User: The target is a GST N-terminal domain-containing protein from Cyanophyceae.

Target sequence: MIANLSPFCMKVETFMQMASIPYEIHETLSARQAPQKKLPYILHQDKAVPDSQQIIEYLTSTFSVRLDAHLGEEQLAIGHAIRVMLEERLRWCIVYSRWLDPVCWSAFETIVISSLSQPYRAIFPVLARQRKQKIRQTLYANGIGRFTPTEIYQFGQKDITALASILNGSTYLFGDQPSSFDATVYAFLANLIDVPIPCPLNDMARQNKRLREYCQRMRHLYSI

Starting nanobody, numbered sequentially: EVQLVESGGGVVQPGGSLRLSCAASGSLLDALFVAWYRQAPGKQRELVALIQRNGKPNSADSVKGRFTISRVNAKDTVYLQMNSLRPEDTALYYCYMLYLKDKEYPHYWGQGTLVTVSS

Structure prediction before any mutation:
């Protein structure tokens, strides 16, 4: 499990906590055995369910989760748009920051190594170099990797600012009742605010009082 | 609690040099990394340089080749050597340290030292 999948793993855990679904965590450094070769996935009664959003939809159907029952058609559409903005744009800004910005990578690398046991600590530099090359190719193909670092951070700032404006002091994304979309919102904000990485996106999010208060509320309520 | 005290700021002409110091009240050997930030008037604070526990330094692209971060563990002090200074380097410079303690990541900021580059 590599840091670029951390928001999606946290999204699934946050959803399961919000829905009161019991679970156990099994950590891995490799996605080779995972469905679609990606993390996270879940095992439920010997069924493997890949992809964080497919997991949430599976759990919602399987456990009759009603987190979104109060949302109208327009709110569901807005929630989808916000989720895609975070998962398909801000995500890549975070990936750039953590893996390819040399100063930010230096901080991120140190934190990751500090959490590894000795056998994995020794091989991590080799695995990380291979991962960085694949990430560089992925970002270039995506297009965001063709922009300057300053431009990439400006894109991330716009997404963080847009999210902050939509939250606008509300308890949850859509008012006083939580929804499944708060799992994604919290996962991405906590990955910026509650992770001690001294990087531009993290600093931008930390400077926003309303975003910090949102993360504090979600952390307190759901013990994550 | 760790206290960080920056020093070495001042006024310098363009093209000049300054050396900033950050003295820590705690052991540098326990810090995962130390970083220098700067904040110019009206701008957001930006990361300038970082040095890992093992001594590996990195500088931001905006100062690469001109600024060098280093550490002297015996003095619990980190330095920022600033060469070929430009007016846009004018800012308040801050030291930041990240520690690992009891599975937590405590972090500390200094008060800052002012660097002014003017003719």
């Amino acid at each position: 499990m590599i840091a670029n999948l951390s928001p999606f793993c946290m999204k699934v855990e946050t959803f399961m906590q919000m829905a009161s679904i019991p679970y156990e965590i099994h950590e891995t450094l490799s996605a080779r055995q995972a469905p679609q070769k990606k993390l996270p996935y879940i095992l439920h009664q010997d069924k493997a369910v890949p992809d964080s959003q497919q997991i949430i939809e599976y759990l919602t159907s399987t456990f009759s989760v009603r987190l979104d029952a109060h949302l109208g058609e327009e709110q569901l559409a807005i929630g989808h748009a916000i989720r895609v903005m975070l998962e398909e744009r801000l995500r890549w800004c975070i990936v750039y920051s953590r893996w390819l910005d040399p100063v930010c990578w230096s901080a991120f690398e140190t934190i990751v190594i500090s959490s590894l046991s000795q056998p994995y600590r020794a091989i991590f530099p080799v695995l990380a170099r291979q991962r960085k090359q694949k990430i560089r190719q992925t970002l270039y193909a995506n297009g965001i990797g063709r922009f300057t670092p300053t431009e990439i951070y400006q894109f991330g700032q716009k997404d963080i600012t847009a999210l902050a404006s939509i939250l606008n002091g509300s308890t949850y994304l859509f008012g006083d009742q939580p929804s499944s979309f708060d799992a994604t919102v919290y996962a991405f904000l906590a990955n910026l605010i509650d992770v001690p990485i001294p990087c531009p996106l993290n600093d931008m999010a930390r400077q926003n009082k309303r975003l910090r208060e949102y993360c504090q509320r979600m952390r307190h309520l759901y013990s994550i | 609690e760790v206290q960080l005290v920056e020093s070495g700021g001042g006024v310098v002409q363009p093209g000049g040099s300054l050396r900033l110091s950050c003295a820590a009240s705690g052991s540098l050997l326990d810090a995962l990394f130390v970083a220098w930030y700067r904040q110019a008037p009206g701008k957001q604070r930006e990361l300038v340089a970082l040095i890992q526990r093992n001594g590996k330094p990195n500088s931001a692209d905006s100062v690469k080749g001109r600024f060098t971060i280093s550490r002297v563990n015996a003095k619990d002090t980190v330095y920022l050597q600033m060469n070929s200074l430009r007016p846009e380097d004018t800012a308040l410079y801050y030291c930041y340290m990240l520690y690992l303690k009891d599975k937590e990541y405590p972090h500390y900021w200094g008060q800052g030292t002012l660097v002014t580059v003017s003719s």

Structures and outcomes here are computed, not measured, so every effect on binding is a prediction.

What does F33I+H107E do? The binder's F33, in CDR1, lies against target A107, T110 and P198, while H107, in CDR3, has no lasting contact.

Expert: The modelled interaction gets stronger, and this mutant becomes the working design. I33 meets target A107 and I111, while E107 rests on target P196 and forms a salt bridge with R206. The binder's R45 backbone gains a hydrogen bond to target Q207, though Y37 loses one to the target's P198 backbone. The new charge pair plausibly helps, but neither mutation can be credited alone.

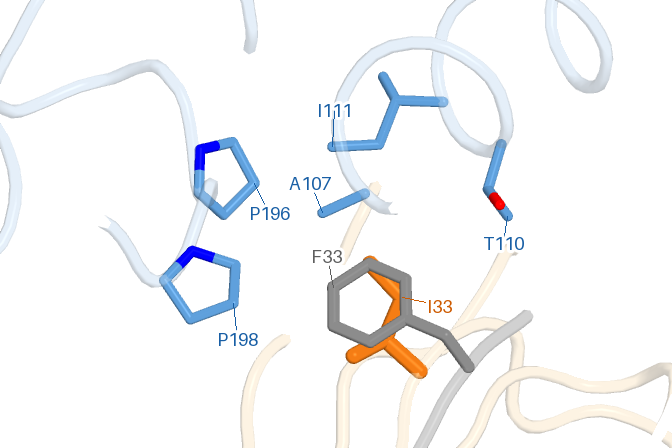
F33I beside target A107, T110, I111, P196 and P198, with the old side chain gray, the new one orange and the target blue. Here and below, any dashes link polar atoms that lie close in one sampled model; the text goes by what most predictions agree on, which may be fewer bonds.

User: And Y105T in CDR3? The tyrosine touches target I2 and I111 and hydrogen-bonds to S114.

Expert: It ranks far worse, with no reliable placement on the target. Threonine keeps a hydroxyl but is probably too short to reach S114 or cover I111.

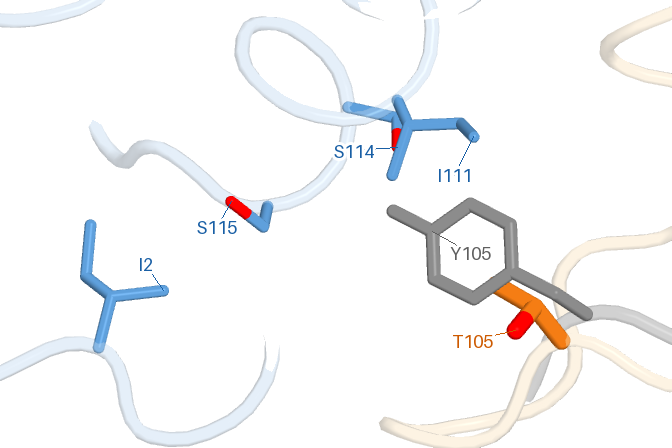
Y105T with target I2, I111, S114 and S115.

User: What about L50E+L98N? L50, in CDR2, contacts target V103 and P198, and L98, in CDR3, contacts target I111 and P196.

Expert: The modelled interaction gets much weaker, and the binding position becomes uncertain. Both mutations put polar groups against nonpolar surface, probably shedding water without compensation. Either or both could be responsible.

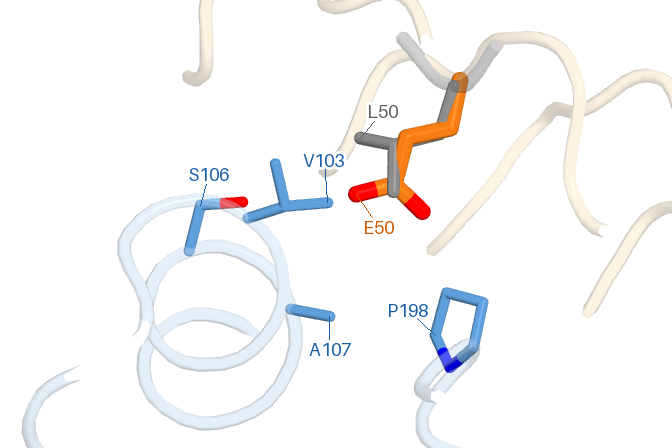
L50E laid onto the earlier design's pose, with target V103, S106, A107 and P198.

User: Q52, in CDR2, sits against target S106 and hydrogen-bonds to it and T110. How does Q52R fare?

Expert: The ranking is essentially unchanged, so the working design keeps Q52. Arginine forms a salt bridge with target E109 and leans on T110, which may only offset the lost hydrogen bonds.

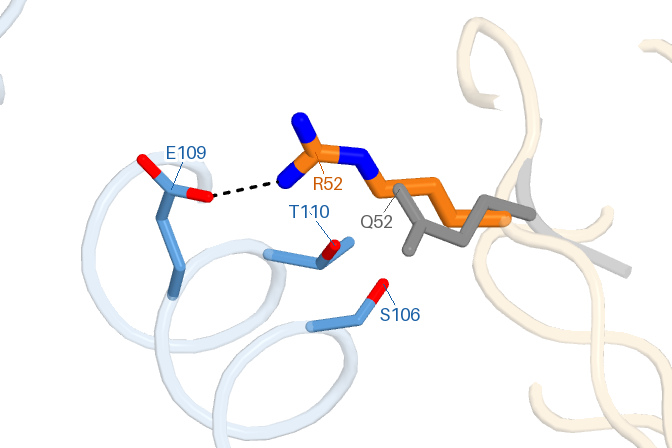
Q52R with target S106, E109 and T110.

User: N58, also in CDR2, touches target V103. What happens with N58R?

Expert: This mutant ranks better and is carried forward. R58 still touches V103. Elsewhere, the binder's I33 gains contact with target P198, and Q52 loses its hydrogen bond to target T110. These small shifts don't clearly explain the gain.

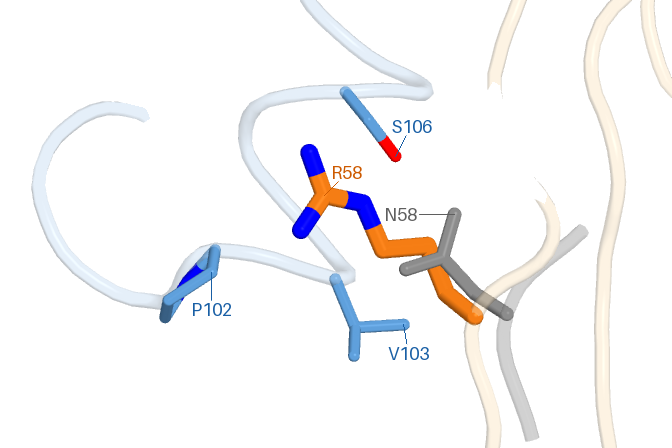
N58R with target P102, V103 and S106.

User: What about E107V, replacing the glutamate that contacts target P196 and pairs with R206?

Expert: The modelled interaction gets weaker. Valine only grazes target D203 and R206, and the binder shifts, with I33 leaving target A107 and I111 and L32 leaving target T110. Some contacts form elsewhere, but losing the salt bridge probably removes an anchor.

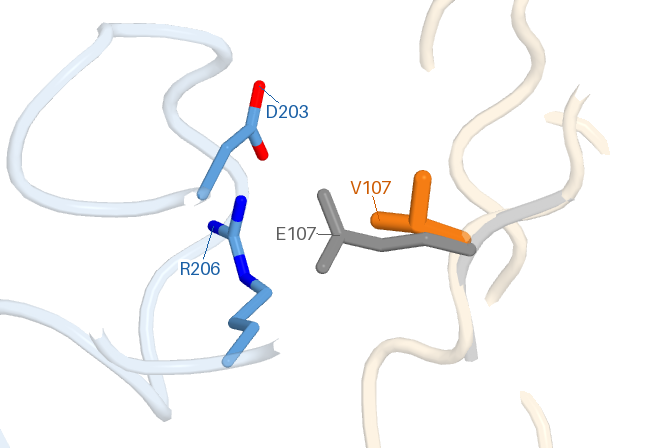
E107V with target D203 and R206, the old binder laid onto the new pose.

User: And E107Y, at that same contact with target P196 and R206?

Expert: It ranks far worse, and no dependable pose emerges. Tyrosine is bulky and, like valine, uncharged, so both results suggest that R206 favors an acidic partner. E107 stays.

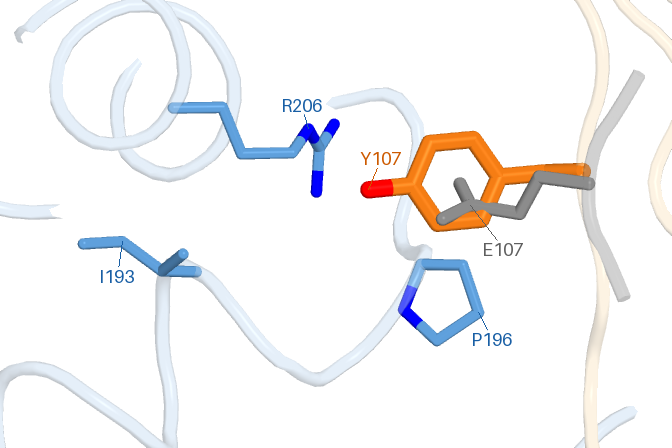
E107Y with target I193, P196 and R206.

User: What does L98V do, where the leucine lies against target I111 and P196?

Expert: The modelled interaction strengthens, giving a new working design. V98 keeps P196 but gives up I111. The binder's framework Q44 now meets target Q207, while Q52 loses a hydrogen bond to target S106. A smaller nonpolar side chain may let the surfaces settle together more easily.

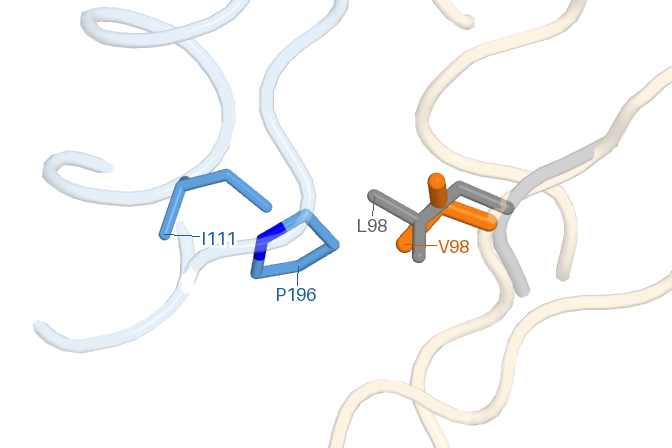
L98V with target I111 and P196.

User: How about R58E+Y105F? R58 now only brushes target P102, V103 and S106, while Y105 touches target I111 and hydrogen-bonds to S114.

Expert: The pair ranks worse. E58 contacts target V103, and F105 contacts target I111 and P196 but has no hydroxyl for S114. The cost could come from that missing bond, the charge reversal at 58, or both.

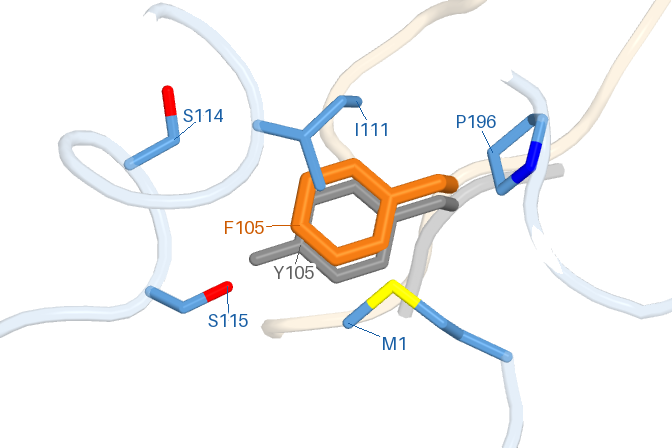
Y105F with target M1, I111, S114, S115 and P196.

User: And Y105H alone, replacing the tyrosine at target I111 and S114?

Expert: The modelled interaction is much weaker. Histidine holds no steady contact, and the binder's Q44 leaves target Q207, although its K103 gains a backbone hydrogen bond with target M1. The smaller, more polar ring apparently cannot replace tyrosine's reach and nonpolar surface.

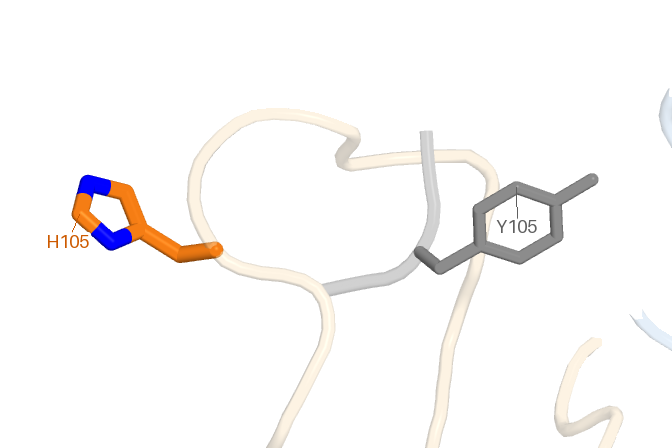
Y105H, with the old binder laid onto the new pose and no target residue close enough to draw.

User: What does R58M do, given arginine's light contact with target P102, V103 and S106?

Expert: This mutant ranks far worse, even though methionine settles against P102 and V103. The contacts don't account for that. Positive charge may matter here, which would fit the asparagine and glutamate results, but R58 shows no salt bridge.

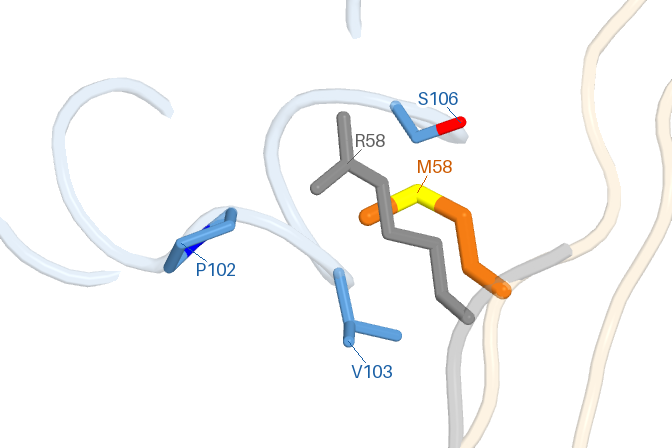
R58M with target P102, V103 and S106.

User: What about Y105G, removing the side chain that meets target I111 and S114?

Expert: The modelled interaction weakens greatly, leaving no trustworthy pose. Glycine offers neither ring nor hydroxyl and may also loosen CDR3. The working design keeps Y105.

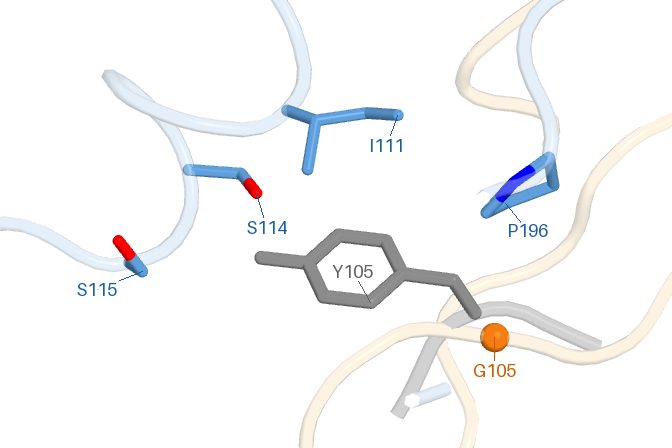
Y105G with target I111, S114, S115 and P196.

User: Q52 now touches target S106 and T110 and hydrogen-bonds to the S106 backbone. What does Q52R do in this setting?

Expert: It ranks about level, and is not kept. The salt bridge with target E109 appears again and the binder's I33 gains target T110, but L32 loses target T110 and S114. The gains and losses seem to cancel.

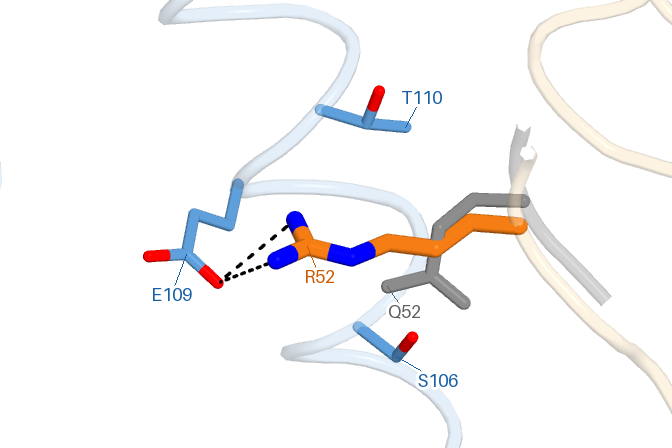
Q52R with target S106, E109 and T110.

User: What about K101R+E104R in CDR3? Neither original residue has a persistent target contact.

Expert: The modelled interaction holds steady, and the working design stays. Neither arginine engages the target, so extra positive charge here seems to offer little.

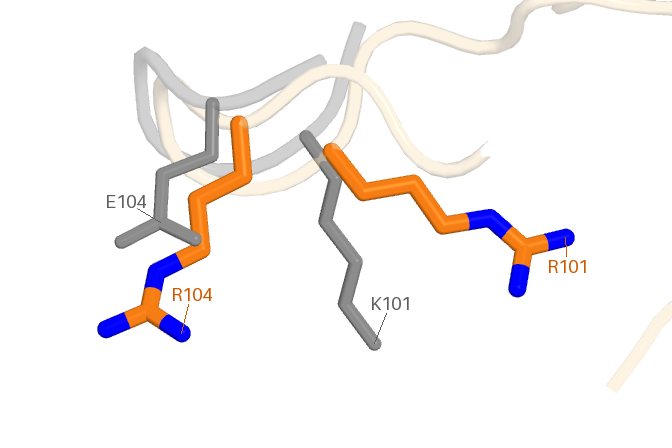
K101R+E104R, with no target residue close enough to draw.

User: And Q52T, replacing the glutamine that touches target S106 and T110 and bonds to the S106 backbone?

Expert: It ranks better and is adopted. T52 keeps contact with both residues without that hydrogen bond, and the binder's Y96 gains contact with target P198. A compact side chain may fit here with less flexibility to give up than glutamine or arginine.

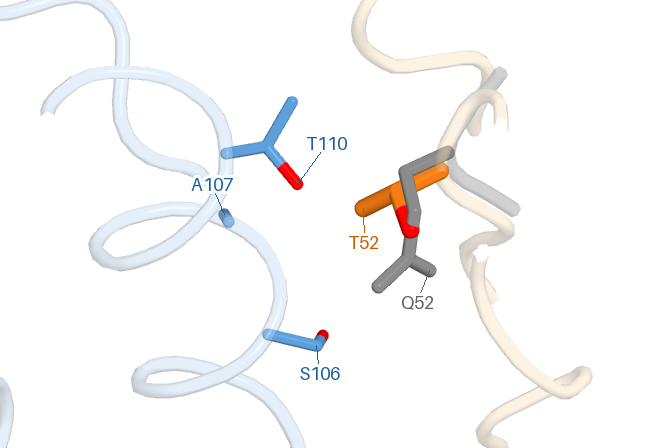
Q52T with target S106, A107 and T110.

User: Which design is best overall, and what does this target want?

Expert: The best carries F33I+Q52T+N58R+L98V+H107E. It ranks far better than the start, and its interface is predicted with confidence.

Final sequence: EVQLVESGGGVVQPGGSLRLSCAASGSLLDALIVAWYRQAPGKQRELVALITRNGKPRSADSVKGRFTISRVNAKDTVYLQMNSLRPEDTALYYCYMVYLKDKEYPEYWGQGTLVTVSS

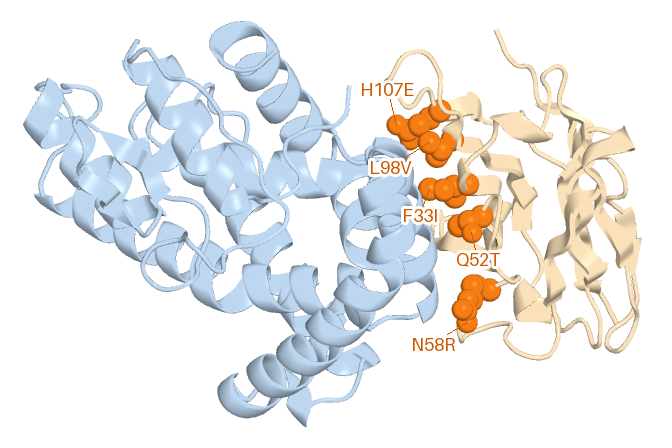
The final complex, with the target pale blue, the binder pale orange and side chains that differ from the start as orange spheres.

The predictions favor nonpolar cover for the target's helical V103, A107 and I111 and its loop residues P196 and P198. The binder supplies this through I33, L47, L50, Y96 and V98, with valine preferred to leucine at 98. Around that patch, binder L32 meets target T110 and S114, Y37 hydrogen-bonds to target D203, and Q44 and R45 meet target Q207.

They also favor tyrosine at binder position 105, spanning target I2, I111 and S114, and glutamate at 107, opposite target R206. Position 52 does best with compact threonine against target S106 and T110, and 58 with arginine beside target V103, for unclear reasons.

The changes to avoid, by these predictions, are shrinking Y105, replacing E107 with valine or tyrosine, putting methionine at 58, and making 50 and 98 polar together. A salt bridge from 52 to target E109, or arginines at 101 and 104, brings no predicted gain.